# A nanobody against Pcc1, one replacement at a time

The starting design was a nanobody modelled against a mostly helical surface of the transcription factor Pcc1 from Caldivirga.

Target sequence: MTSRVSDSEPIEVSIRLRLSEDNEVVYRVFKVMEPEFKFKRGMVSTYLSNGDVVVVIKASDINSARSLINGVLKHIYLILSLQSGN

Starting nanobody: DVQLVESGGGLVQPGGSLRLSCAASGFTGGFYIVGWFRQAPGKEREFIGAILWVGTSPYYAISERGRFTISRDNSKNTLYLQMNSLRPEDTAVYYCAAVRLGNLRWKYASGYDYWGQGTLVTVSS

Structure prediction before any mutation:
């Protein structure tokens, strides 16, 4: 447990979605889902920036970051597939 | 806990219309995908279309575009399937089904965890 990992330097990843439509539904879903992505060493925060949806991932280690990134991308894919995959 | 009850099936003449209802309850924690399927006698369950329960635009199987419309009343826990220009080959038991968002197999019956008992639609002259 005495790892060399710094407590003060979290990994942060931002995913910005510029969509021609569906921004509101993606934002709404992710805003409610934020607690479902929470781990001891990571979290997901979602906000709107100039009409874009921005999903921010914070994690304390690379394995947690990878897991959160993959989960976020999977859910973006699922939501957009239901919206545009006609 | 999740319960789905279809209604609105019956006998209709070719060229007619019918609206099916799916009363849904028990969705707790997270979001659900809710879809319509049908099963003709001796056939596998066939995907018709689905929505994300938060009231998004529906996704339709390519073969059903144009005649069938999926909708949800924002004030009700009910999903609808409007079927127009019905043909004898539309005769089937129609099911609604649900699965939590996160399942990649939502275009397939095997991807759904919750099913109603179905409502029979018969299209006959």

Residues are numbered sequentially along each chain, without an antibody numbering scheme. All three of the nanobody's binding loops met the target. CDR1 lay against target V29, V32 and L82, while CDR2 reached from target V25 and R28 to the end of the chain, between L82 and N86. CDR3 covered the target helix from K74 to L82 and also reached E36.

All the structures and effects described here came from a structure prediction model, and real binding may differ. Each step made one replacement in the best design so far and was compared with that design.

## The edges of the interface

The first step was R100->L in CDR3, where the arginine formed a salt bridge with target E36. Predicted binding was weaker. The variant had no reliable pose to inspect, but leucine cannot pair with a carboxylate, so loss of the salt bridge was the likely cause.

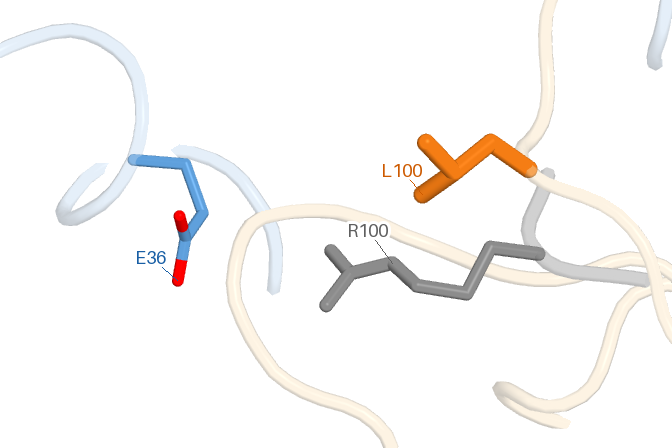
R100->L beside target E36, with the old side chain in gray, the new one in orange and the target in blue. The close-ups each come from a single predicted structure, whose polar contacts are dashed; some don't hold up in repeat predictions, and the text doesn't count them.

In CDR2, Y59->Q replaced a tyrosine that rested on target G85 and N86. This variant ranked worse, and the model could not place it with confidence. Glutamine can form hydrogen bonds, but it may have been a poor substitute for a broad ring lying against the target's tail.

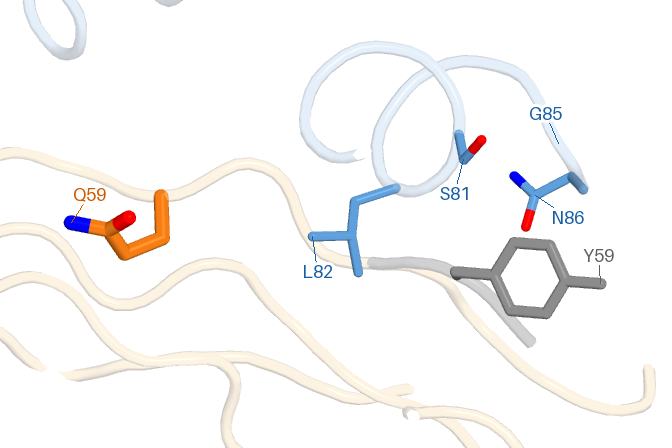
Y59->Q laid onto the earlier design's pose, with target S81, L82, G85 and N86.

## Along the target's C-terminal helix

Next came S57->I, at a CDR2 serine that only grazed target L82 and Q83. Predicted binding was essentially unchanged, and serine stayed. Isoleucine made the same marginal contacts, suggesting that its extra hydrophobic bulk found nothing to fill.

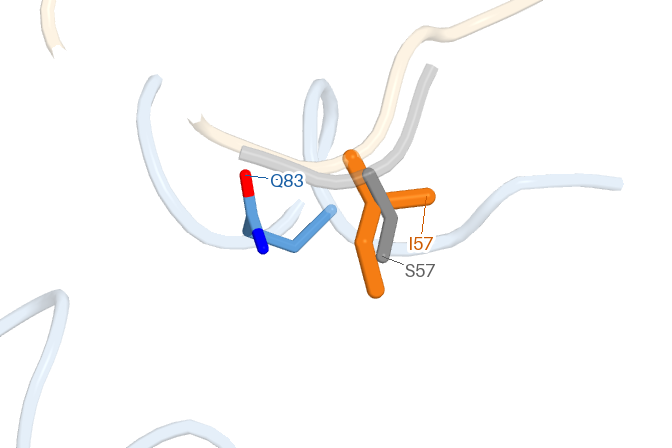
S57->I beside target Q83.

L101->S changed a CDR3 leucine that sat against target H75 and L78. The design ranked about the same, and the replacement was not kept. The serine hydrogen-bonded to H75, binder I33 shifted from target L82 to L78, and binder W106 also reached L78. At target Q83, binder T56 lost its hold while binder S57 gained a backbone hydrogen bond. These changes may have roughly cancelled out.

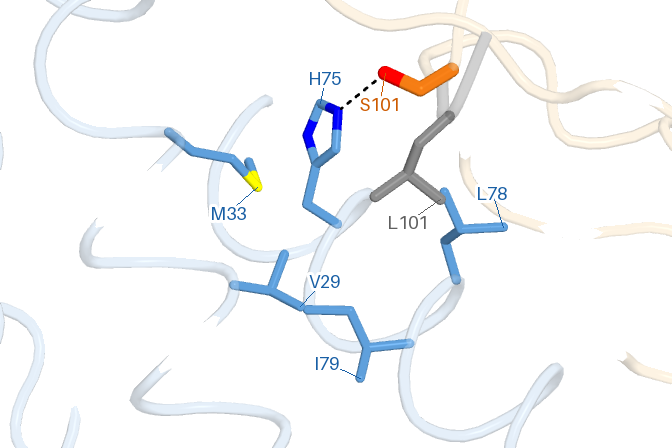
L101->S among target V29, M33, H75, L78 and I79.

S57->Q returned to the serine at the fringe of target L82 and Q83. There was no clear predicted gain or loss, so the starting design remained in place. Glutamine lay against target Q83 and G85, and binder L52 picked up target I79, but that extra contact apparently added little.

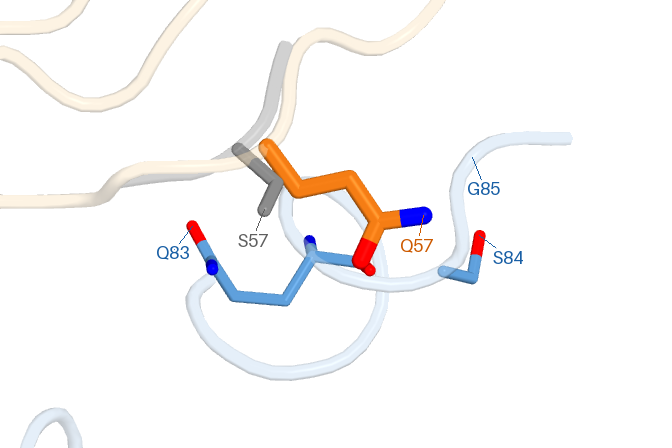
S57->Q with target Q83, S84 and G85.

S57->G removed the same lightly engaged side chain altogether. The result was a poorer predicted binder with an uncertain pose. Glycine allows many more backbone conformations than other residues, which may have loosened CDR2.

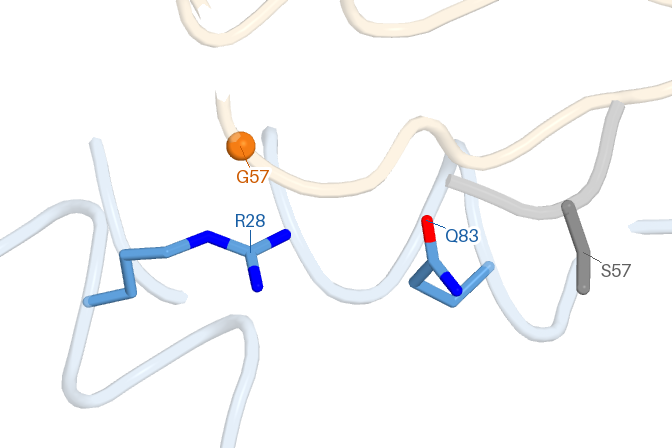
S57->G laid onto the earlier design's pose, with target R28 and Q83.

With S57->A, the serine near target L82 and Q83 lost only its hydroxyl. This too was a predicted loss, and no dependable pose emerged. Glycine's flexibility was therefore unlikely to be the whole story, yet isoleucine had managed without a hydroxyl. Perhaps the position needed a side chain that extended beyond a methyl group.

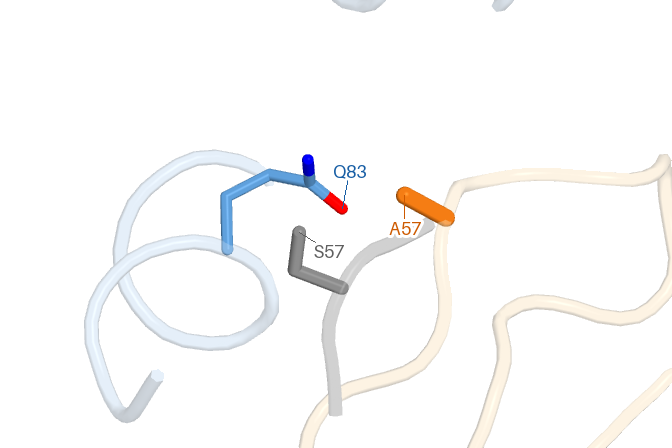
S57->A beside target Q83.

In CDR3, N103->G removed an asparagine that only brushed target L78. The variant was predicted to bind worse and could not be placed reliably. Such a faint contact did not explain the loss, though the asparagine may have helped the loop hold its shape. The starting design was still the best design so far.

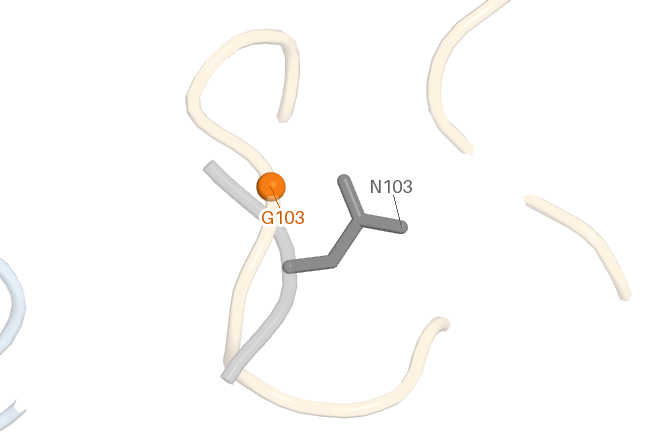
N103->G, with no target residue close enough to be drawn.

## Where CDR2 spans the helices

V54->L lengthened a CDR2 residue whose contact was a backbone hydrogen bond to target R28. Predicted binding was stronger, and this became the best design so far. The contacts offered no clear reason: the leucine had no steady partner on the target, and binder T56 stopped packing against target Q83.

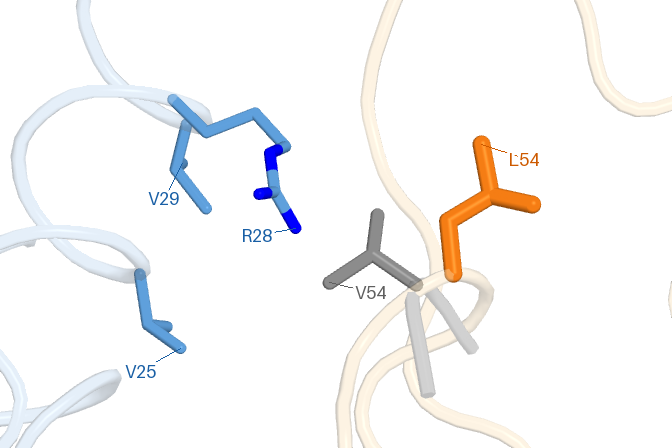
V54->L near target V25, R28 and V29.

On that background, S57->R replaced the serine that still skimmed target L82 and Q83. The predicted gain was large, and the arginine was carried forward with L54. It formed salt bridges with target E21 and D22, lay against Q83 and hydrogen-bonded to that residue's backbone. Nearby, binder L54 settled against target R28, and binder T56 against target V25.

The likely explanation was reach combined with charge. Arginine carries a positive group at the end of a long, flexible chain, well suited to an acidic loop some distance away. None of the other residues tried at this position could have supplied that pairing.

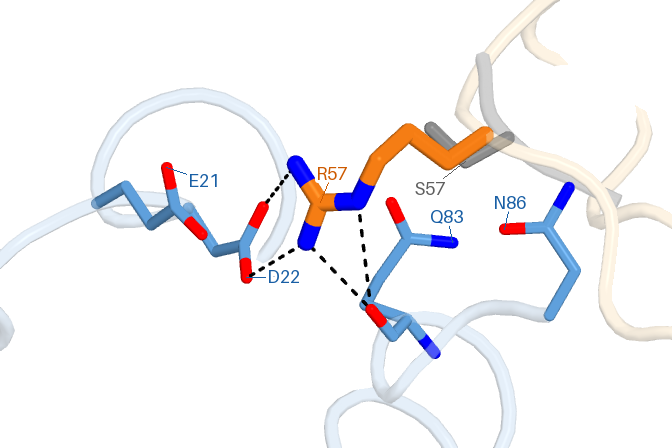
S57->R with target E21, D22, Q83 and N86.

## The middle of the interface and its borders

L52->I altered a CDR2 leucine nestled against target I79, L82 and Q83. It ranked far worse and was dropped. Isoleucine kept I79 and L82 but lost Q83, and binder L54 came away from target R28. The two side chains are equal in size, so shape probably mattered: isoleucine branches closer to the backbone and fills space differently.

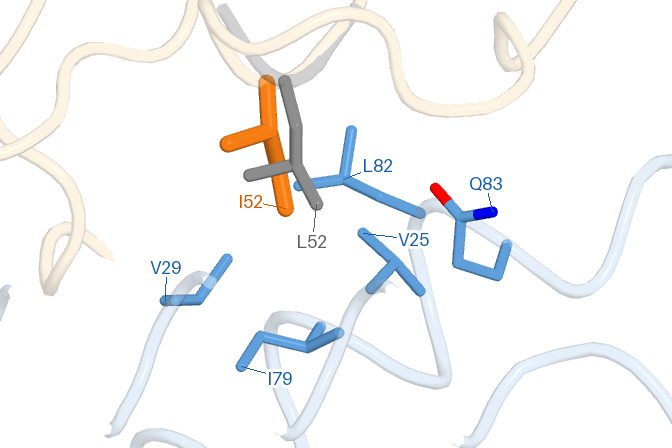
L52->I among target V25, V29, I79, L82 and Q83.

W106->Y exchanged aromatic residues in CDR3, where tryptophan covered target S81 and L82. Predicted binding was much weaker. Tyrosine touched target L78 and L82 and hydrogen-bonded to S81, while binder L54 and T56 lost their packing against target R28 and V25. The new hydrogen bond seemingly could not make up for the broader surface of the tryptophan ring.

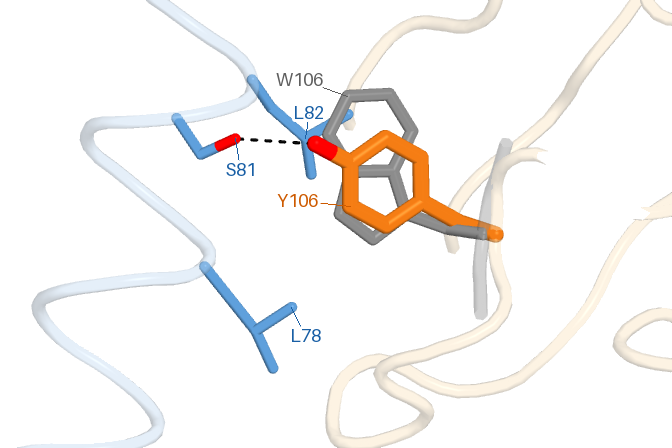
W106->Y with target L78, S81 and L82.

G102->M added a side chain to a CDR3 glycine that made a backbone hydrogen bond to target K74. This gave a poorer predicted binder. The bond survived, and binder L101 even gained a backbone hydrogen bond to target H75, so the contacts did not account for the result. The loop may have favored a conformation that comes more easily to glycine.

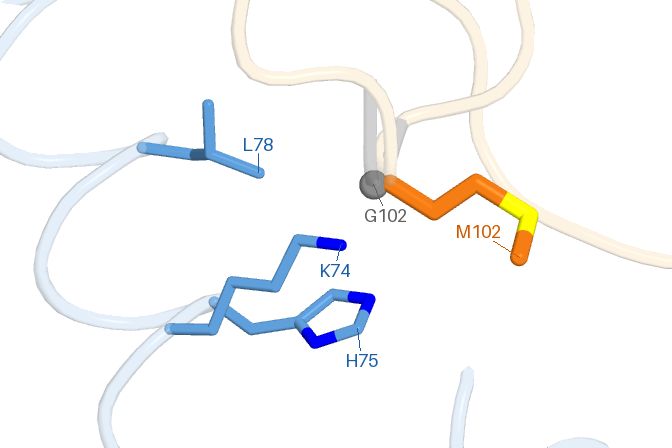
G102->M near target K74, H75 and L78.

Y59->G stripped away the CDR2 tyrosine side chain, which in the best design so far leaned on target L82. A large predicted loss followed, with no trustworthy pose. Together with the earlier glutamine variant, this suggested that the ring helped seat the nanobody at the end of the target helix.

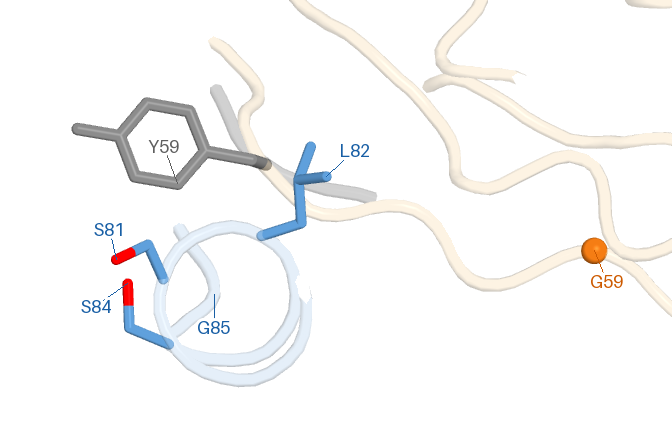
Y59->G laid onto the earlier design's pose, with target S81, L82, S84 and G85.

## Around target V29, M33 and E36

In CDR1, G30->E replaced a glycine in glancing contact with target V32, M33 and E36. The variant ranked worse, and glycine stayed. The new carboxylate sat close to that of E36, making charge repulsion a likely cause. Binder L54 also traded its packing against target R28 for a backbone hydrogen bond, and binder T56 lost touch with target V25.

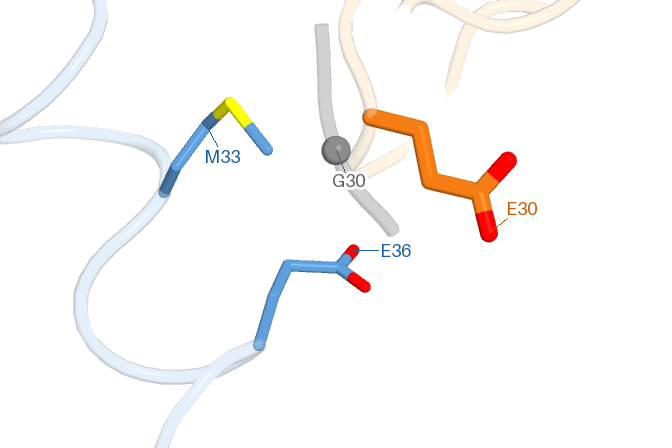
G30->E beside target M33 and E36.

One position along, F31->V shrank a side chain that pressed against target V29, V32 and M33. It was predicted to bind better and joined L54 and R57 in the best design so far. Valine kept the same hydrophobic partners. Binder L54 now lay against target V29 and made a backbone hydrogen bond to R28 instead of packing against it, while binder T56 gave up target V25 and gained a backbone hydrogen bond to Q83. The smaller residue may have covered the patch while letting CDR2 settle more comfortably.

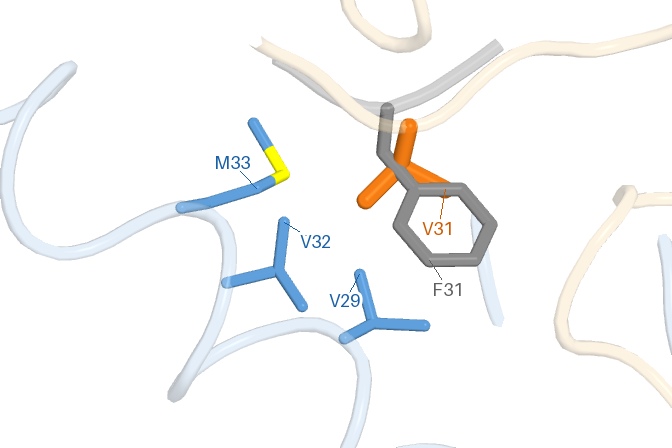
F31->V against target V29, V32 and M33.

L101->Y enlarged the CDR3 leucine, which by now contacted target H75, L78 and I79. The outcome was a far poorer predicted binder, and leucine was retained. Tyrosine kept those neighbors, reached target V29 and M33, and hydrogen-bonded to the side chain and backbone of H75. Binder L54 also regained its packing against target R28.

However, binder T56 lost its hydrogen bonds to target Q83, and binder G102 lost its bond to target K74. Since the small serine had been tolerated here in the starting design, excess bulk was a plausible cause. A large residue can collect contacts of its own while disturbing the fit elsewhere.

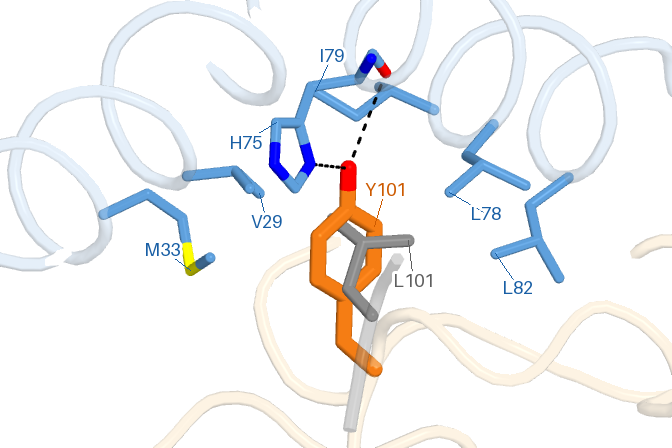
L101->Y among target V29, M33, H75, L78, I79 and L82.

G29->F put a ring on a CDR1 glycine that scarcely reached target E36. Predicted binding stayed about level, and the replacement was not kept. Phenylalanine found no lasting contact with the target, so the position probably lay outside the working interface.

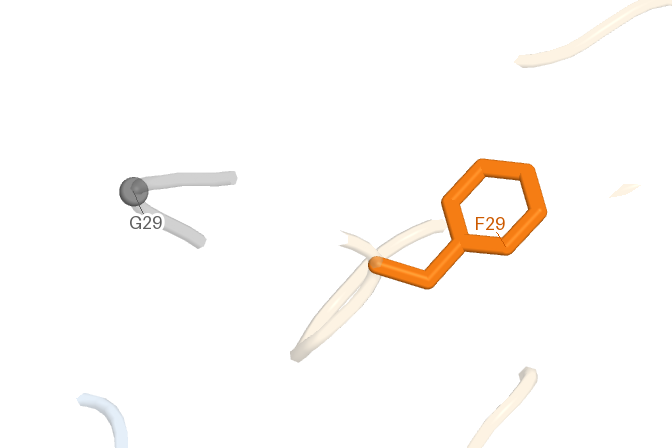
G29->F, with the old binder laid onto the new pose and no target residue close enough to be drawn.

## The whole interface

The best design of the series carried F31->V + V54->L + S57->R. It ranked far better than the starting design, and its interface was predicted with confidence.

Final nanobody: DVQLVESGGGLVQPGGSLRLSCAASGFTGGVYIVGWFRQAPGKEREFIGAILWLGTRPYYAISERGRFTISRDNSKNTLYLQMNSLRPEDTAVYYCAAVRLGNLRWKYASGYDYWGQGTLVTVSS

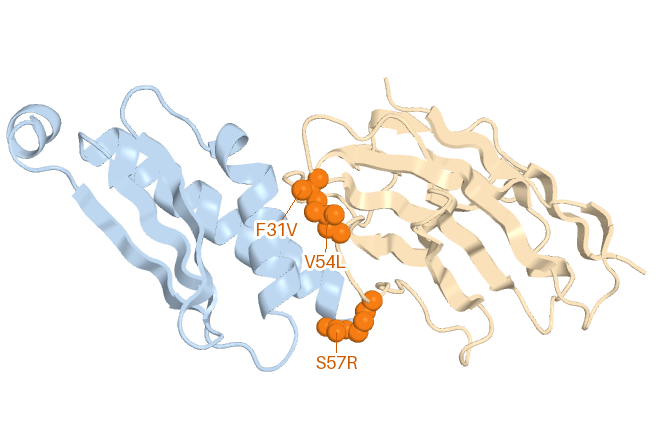
The whole final complex, with the target in pale blue, the nanobody in pale orange and the side chains of F31->V + V54->L + S57->R as orange spheres.

Against this face of Pcc1, the predictions favored a closely fitted hydrophobic center with positive charges at its edges. Binder R57 paired with target E21 and D22, and binder R100 with target E36. Both positions did best with a long, basic side chain.

In the center, the favored binder residues were leucine at 52 against target I79 and L82, tryptophan at 106 over target S81 and L82, and a compact valine at 31 on target V29, V32 and M33. Binder L101 rested on target H75, L78 and I79, although serine was tolerated there. Binder I33 and L104 added hydrophobic contact but were never varied. Around this center, the predictions preferred tyrosine at 59 against the target's tail, glycine at 102 beside target K74, and, for less evident reasons, leucine at 54 and asparagine at 103.

The predictions argued against an acidic residue near target E36, a bulky ring at binder position 101, glycine or alanine at 57, and loss of the ring at 59. Even conservative replacements at 52 and 106 brought large predicted losses, so the exact shape of those side chains appeared worth preserving.